Fitting a minibinder to a MaoC family dehydratase

A protein surface that mixes greasy side chains, charges and exposed backbone poses a chemical problem: a binder has to displace water while compensating any polar group it buries. Here a 72-residue minibinder meets such a site on a bacterial MaoC family dehydratase. All structures and binding effects below are a prediction model's presumably reasonable guesses, not measurements.

The target sequence: MAARFFDNIAALAEQIGQPLGHSAWMTIDQARITAFANATDDRQWIHVDEARARAESPFGAPVAHGFLTLSLLPRLTGEVFHVAGITTRINYGLDRLRFIAPVVVDSRVSAAVTLSAIDDRGDGRYLVRTAVTVEIEGGDKPALLADSLTLYIE

The starting binder: GKVKILSFEELMALLEESKEEIKKMSLEEKNAFFMKVLNSMPYPIEDDDEYDELLQAIRDALGEFYYDFLQF

Predicted complex (target, then binder):
Amino acid sequence: MAARFFDNIAALAEQIGQPLGHSAWMTIDQARITAFANATDDRQWIHVDEARARAESPFGAPVAHGFLTLSLLPRLTGEVFHVAGITTRINYGLDRLRFIAPVVVDSRVSAAVTLSAIDDRGDGRYLVRTAVTVEIEGGDKPALLADSLTLYIE
Amino acid sequence: GKVKILSFEELMALLEESKEEIKKMSLEEKNAFFMKVLNSMPYPIEDDDEYDELLQAIRDALGEFYYDFLQF
Repeated sequence: MAARFFDNIAALAEQIGQPLGHSAWMTIDQARITAFANATDDRQWIHVDEARARAESPFGAPVAHGFLTLSLLPRLTGEVFHVAGITTRINYGLDRLRFIAPVVVDSRVSAAVTLSAIDDRGDGRYLVRTAVTVEIEGGDKPALLADSLTLYIE
Repeated sequence: GKVKILSFEELMALLEESKEEIKKMSLEEKNAFFMKVLNSMPYPIEDDDEYDELLQAIRDALGEFYYDFLQF
């Protein structure tokens, strides 16, 4: 799926309330999960003990950390849309985040993005609010729902 | 089978009504019951007090082992 391109913030603002698209699918393999576990010191058995997870976990296999999935948002949402004339994009934070379904190892995920709002902060600064759903291929429920905030500076 | 989404009230009733049966379940049976509850939860539960009550009800019915899986 090709990224959507907008000439400027005004063009983007025409899409407030509308879906902007979705990212390509990304496979979440064990190597990635283990690397995240080591980077964060969160080596709980449900993520990294493959034999035990397959034998004892209600998920039936190792699962990604919810925060691993969240950490993918800049990469995944960056595949969805682009606005020309922007000098700087600042990861401002989140208004709300909910982890919903586990991402079992070797599942594929994709970010679906809806433009919620754009707040004009003055001096060429715009706070862009997006509703992000991280979908799991073949799943009935998303991995997470996030209200993401990015400050765009012309 | 897909598990249908249950309301907060339906989930609380399911957990309460199942408490005695759960005590008799094997690990495999408890795992399946837990996944039924998790898959039946609305997303998101907008009321934080309801969500907190549901998490506590899961802990009370299924035990500490399953409570920790809500924090993946």

At the start, the binder's helices 2 and 4 lie against target P58 and F59, with helix 4 also covering target W45 and I46. The binder's loop after helix 2 runs past target K141. Each mutant is built from, and compared with, the current lead, initially this starting design. All swaps are in the binder.

Problem: What do F69→H in helix 4 and F72→W at the C-terminus do?

Solution: Predicted binding is essentially unchanged, so the lead stays. H69 keeps phenylalanine's contacts with target W45, I46, P58 and F59. The larger W72 still meets target F59, A101 and P102 and adds I100. The swaps could be neutral or could cancel out.

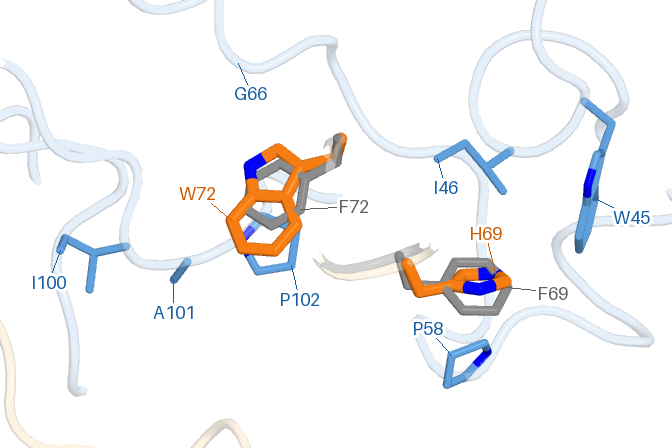
F69→H and F72→W near target W45, I46, P58 and I100, with old side chains gray, new ones orange and target residues blue. Only one of the repeated predictions is pictured each time, with dashes for its possible hydrogen bonds; the text follows the consensus of the predictions, so the two can differ.

Problem: What if F69→H comes with neighboring D68→V?

Solution: Predicted binding is reduced. Position 68 has no steady target contact before or after, while H69 holds target W45 and I46 but loses P58 and F59. A smaller, more polar ring may span this hydrophobic patch less reliably.

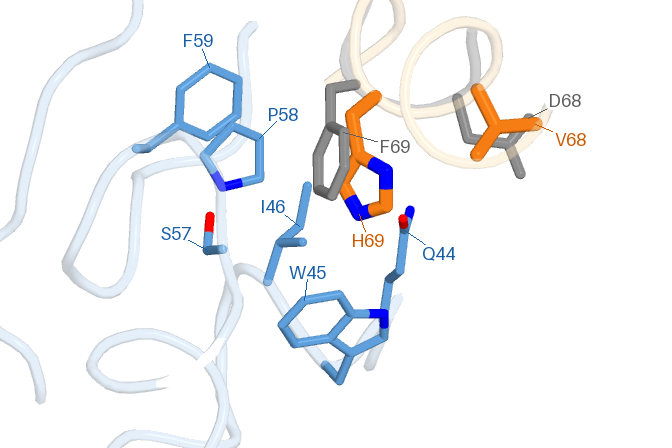
F69→H and D68→V near target Q44, W45, I46, P58 and F59.

Problem: How does M35→L in helix 2 fare with F69→W?

Solution: The mutant is a poorer predicted binder. L35 still rests on target P58 and F59, but W69 trades target W45 for V63, and binder F72 loses its backbone hydrogen bond to target G66. The bulkier ring may displace the binder's tail.

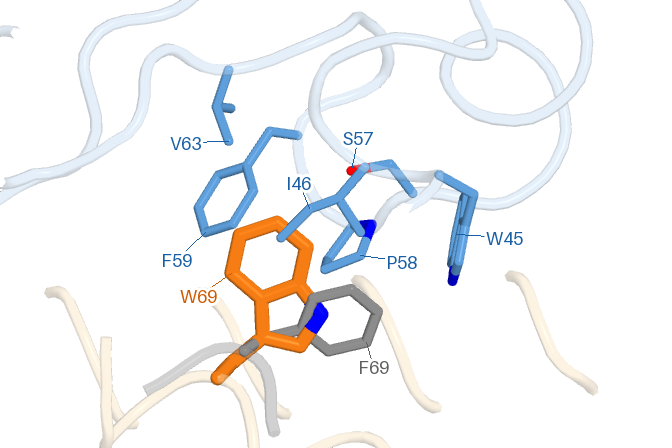
F69→W among target W45, I46, P58, F59 and V63.

Problem: What about M41→I in the loop after helix 2, with R59→I in helix 3?

Solution: Predicted binding is improved, and this becomes the current lead. I41 keeps the backbone hydrogen bond to target K141, and binder position 59 still has no steady contact. Elsewhere, binder D68 gains a hydrogen bond to target Q44, while binder E46 loses its salt bridge to target R96. These contacts do not clearly explain the gain.

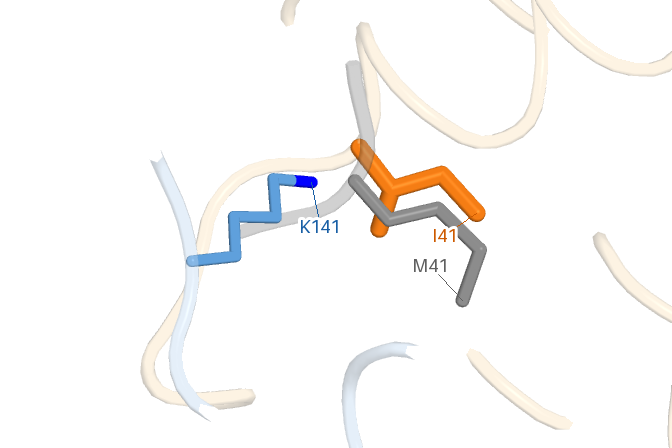
M41→I beside target K141.

Problem: What follows from N31→W in helix 2 and Y51→Q in helix 3?

Solution: Predicted binding is greatly reduced, and the binder cannot be placed with confidence. N31 in the lead hydrogen-bonds to the backbone of target E56 and touches P58, whereas Y51 only grazes target R98. Tryptophan plausibly crowds a spot that suits a small amide, though neither swap is tested alone.

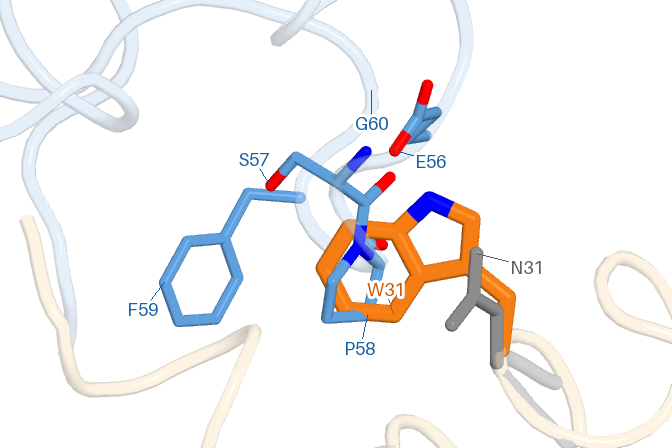
N31→W laid onto the earlier pose, near target E56, S57 and P58.

Problem: How does the binder respond to F69→Y and F72→V?

Solution: It is a much poorer predicted binder, with no reliable pose. Tyrosine brings a hydroxyl to the largely nonpolar patch around target I46 and F59. Valine probably cannot match F72's reach across target F59, A101 and P102. Either could be responsible.

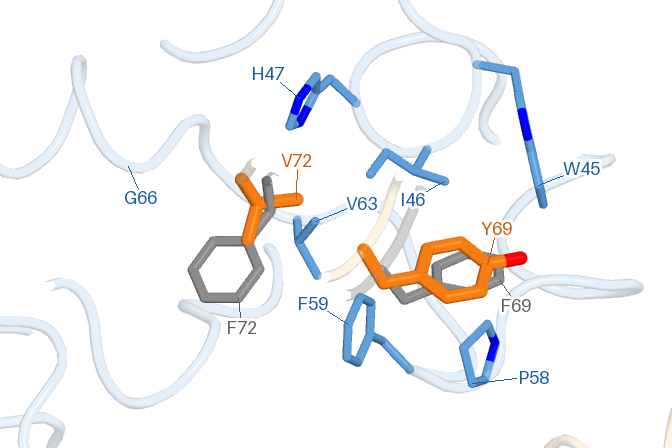
F69→Y and F72→V near target W45, I46, F59 and G66.

Problem: What is the effect of M35→A with F65→E in helix 4?

Solution: The pair is computed to be unfavorable. M35 covers target P58 and F59, but alanine only brushes P58. E65 gives up phenylalanine's contact with target W45 and finds no steady partner. Lost hydrophobic packing is the likely cost.

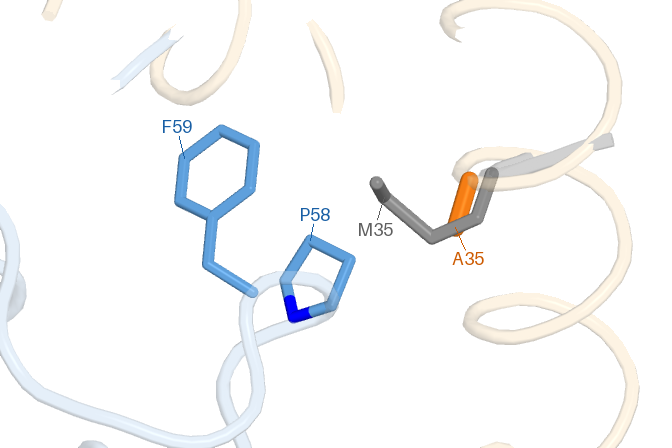
M35→A facing target P58 and F59.

Problem: What happens when E28→A in helix 2 joins F65→R, D68→V and F72→W?

Solution: This is a better predicted binder, and all four swaps carry forward. R65 exchanges packing against target W45 for a hydrogen bond to the backbone of target E56. V68 replaces aspartate's hydrogen bonds with nonpolar contact against target Q44 and I46. W72 leaves target F59 but adds I100 and a backbone hydrogen bond to G66. Position 28 has no steady contact either way. Both D68→V and F72→W appear earlier without a gain, so their company seems to matter.

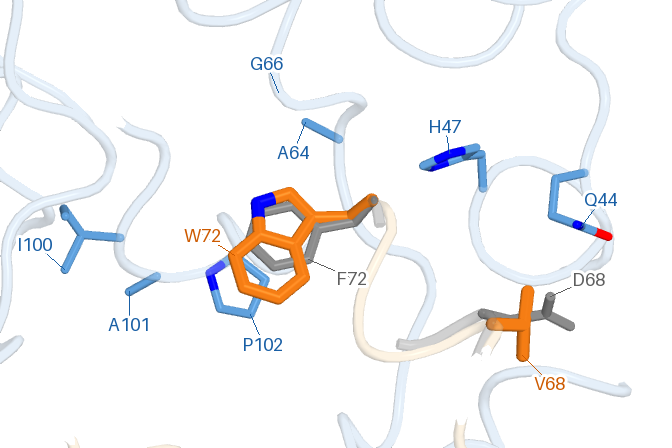
F72→W and D68→V near target Q44, G66, I100 and P102.

Problem: What do F69→E and Q71→I, in the tail, bring?

Solution: Predicted binding is sharply reduced, and the pose becomes uncertain. Q71 hardly meets target Q44, but F69 spans target W45, I46, S57, P58 and F59. Putting a carboxylate there probably sacrifices packing and adds the cost of stripping water from a charge.

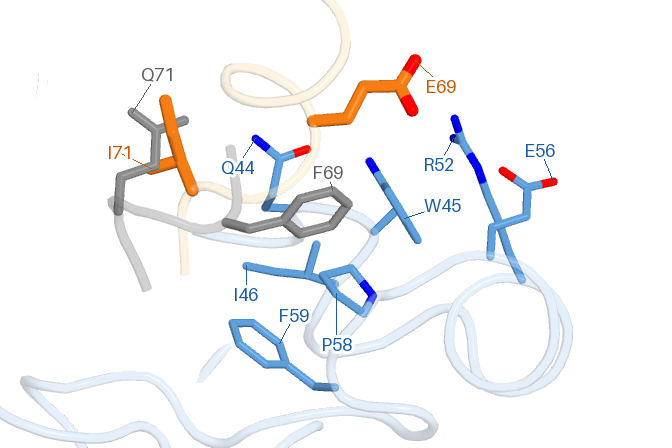
F69→E and Q71→I laid onto the earlier pose, near target Q44, W45, I46 and F59.

Problem: How do L38→V in helix 2 and Q71→D turn out?

Solution: They are computed to be favorable, and both enter the current lead. The shorter V38 loses contact with target F59 but keeps its backbone hydrogen bond to target K141. D71 only skims target I46. Binder W72 now reaches target F99, so the tail may settle better.

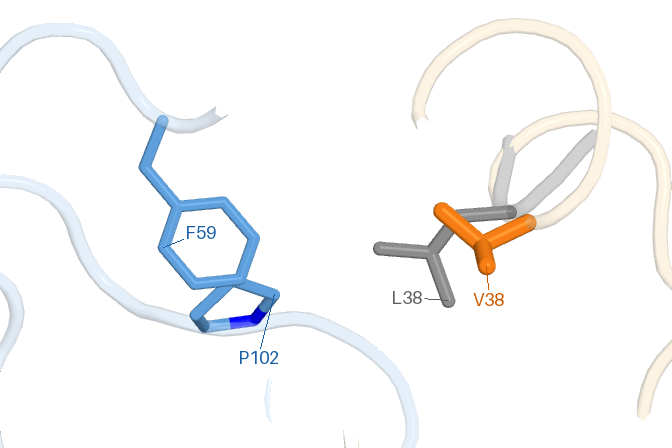
L38→V near target F59 and P102.

Problem: What comes of N31→G with D48→E in helix 3?

Solution: Predicted binding is reduced. The longer E48 forms a salt bridge with target R98, but G31 loses the hydrogen bond to target E56 and most contact with P58. Glycine may also loosen the helix, and the new charge pair apparently cannot compensate.

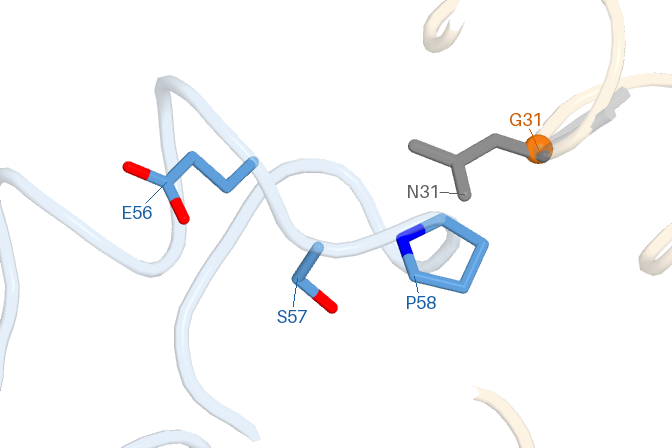
N31→G beside target E56, S57 and P58.

Problem: What about Q56→E in the binder's helix 3, with W72→Q?

Solution: The result is a poorer predicted binder. Binder position 56 has no steady contact in either form. W72 in the lead lies against target F59, G66, F99, I100, A101 and P102, while glutamine keeps only F99. Losing that broad ring probably explains the drop.

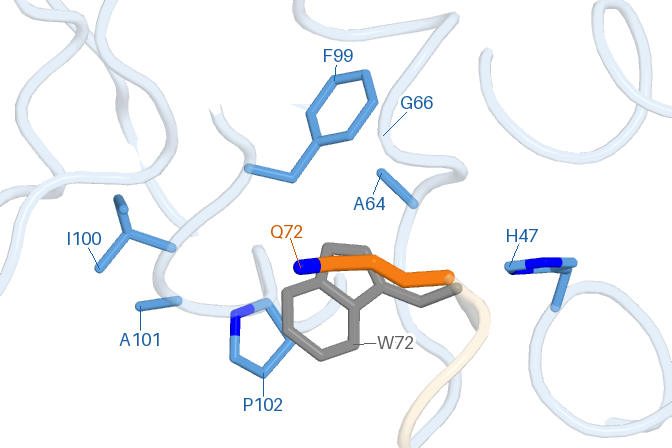
W72→Q near target G66, F99, I100, A101 and P102.

Problem: How does M35→A fare alongside the reversion I41→M?

Solution: Predicted binding is strongly reduced. A35 again loses target F59 and most contact with P58, while M41 keeps the backbone bond to target K141. Both A35 mutants suggest that length matters here, although the reversion may contribute in ways the contacts do not show.

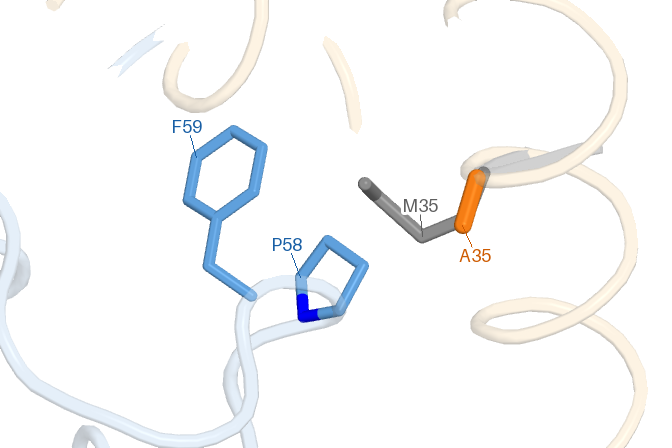
M35→A opposite target P58 and F59.

Problem: What happens with Y43→L, in the loop after helix 2, and F69→D?

Solution: The pair is computed to be highly unfavorable, leaving no trustworthy pose. Y43 in the lead rests on target I100, K141 and P142. The mutant removes aromatic rings from separate patches and again puts a charge at position 69, either of which could hurt.

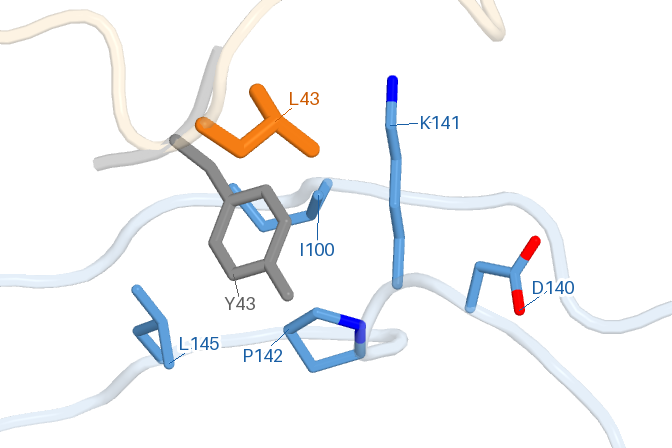
Y43→L near target I100, K141 and P142.

Problem: Where do R65→E and D71→L take the design?

Solution: Predicted binding is reduced. Unlike arginine, glutamate's side chain cannot donate a hydrogen bond to the backbone of target E56, and it may be repelled by that acidic residue. The bond disappears, as does position 71's faint contact with target I46.

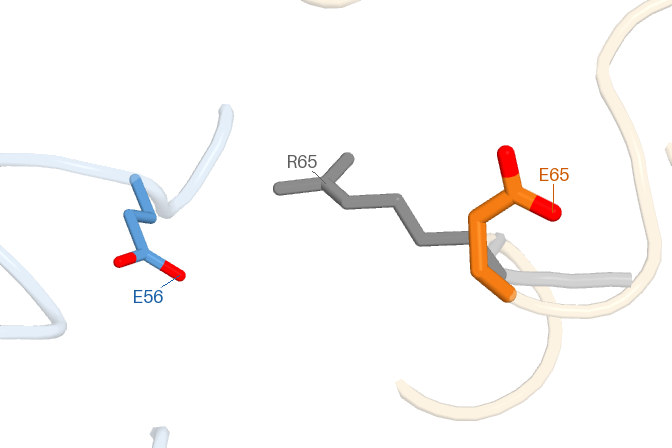
R65→E beside target E56.

Problem: What if Y43→L is paired with R65→K?

Solution: This is a poorer predicted binder. L43 keeps target I100 and K141 but loses P142. K65 makes no steady contact, suggesting that positive charge alone cannot replace arginine. Since a pose survives with L43 here, F69→D is the likelier cause of the earlier collapse.

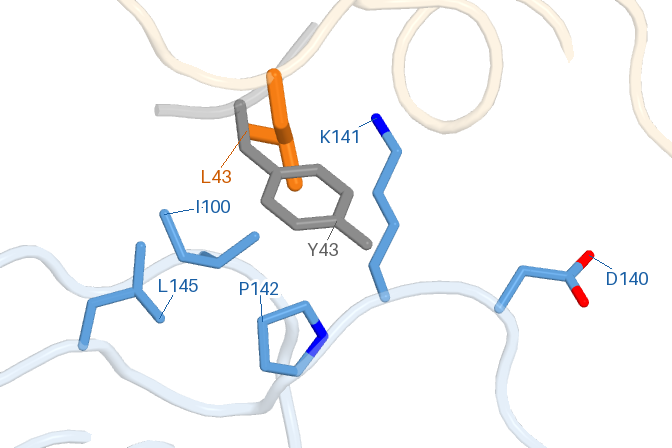
Y43→L among target I100, D140, K141 and P142.

Problem: What do the loop swap I45→K and the helix swaps Y51→M, R65→G and F69→L do together?

Solution: Predicted binding is greatly reduced, with no dependable placement. Binder I45 and Y51 have no steady contacts in the lead. Suspicion therefore falls on losing R65's bond to target E56 and F69's ring against target W45 and F59, though the four effects cannot be separated.

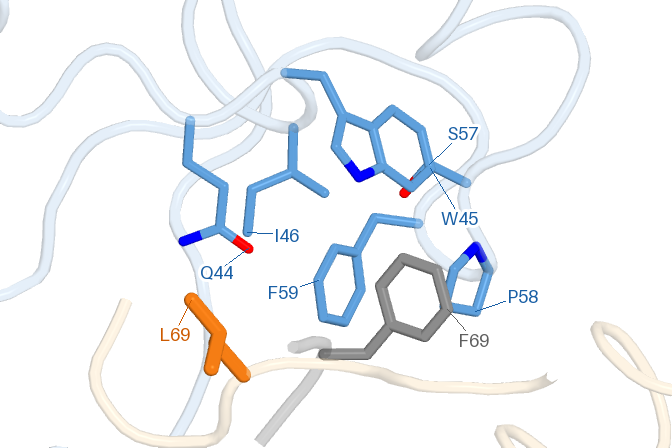
F69→L near target W45, I46, P58 and F59.

The best design is the lead established by L38→V and Q71→D, which also carries E28→A, M41→I, R59→I, F65→R, D68→V and F72→W. It is a far better predicted binder than the start, with a confidently modelled interface.

Its sequence: GKVKILSFEELMALLEESKEEIKKMSLAEKNAFFMKVVNSIPYPIEDDDEYDELLQAIIDALGERYYVFLDW

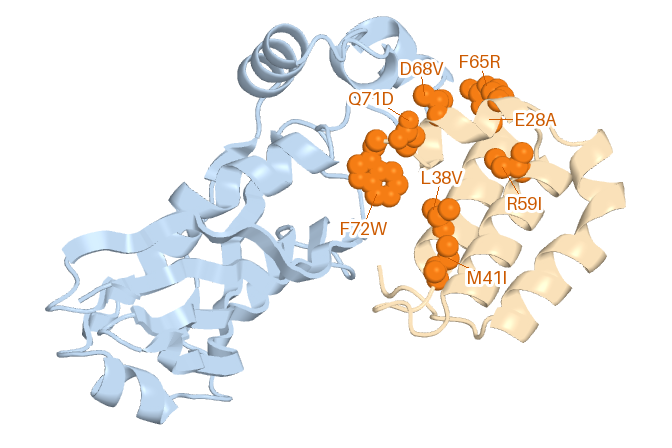
The final complex, with the target pale blue, the binder pale orange and side chains that differ from the start as orange spheres.

The predictions favor a hydrophobic center on the binder: phenylalanine at 69 across target W45, I46, P58 and F59, a large aromatic at 72 against target F99 through P102, and methionine at 35, beside binder F34, over target P58. Tyrosine at 43 covers target I100, K141 and P142, and valine at 68 fits against target Q44 and I46.

Around that center, they favor hydrogen bonds from binder N31 and R65 to the backbone of target E56, and from the binder's backbone at 38 and 41 to target K141. Because swaps always come in groups, each preference is an inference. On that evidence, the things to avoid are replacing F69, especially with an acid, shrinking positions 35, 43 or 72, putting glycine or tryptophan at 31, and placing a negative charge at 65.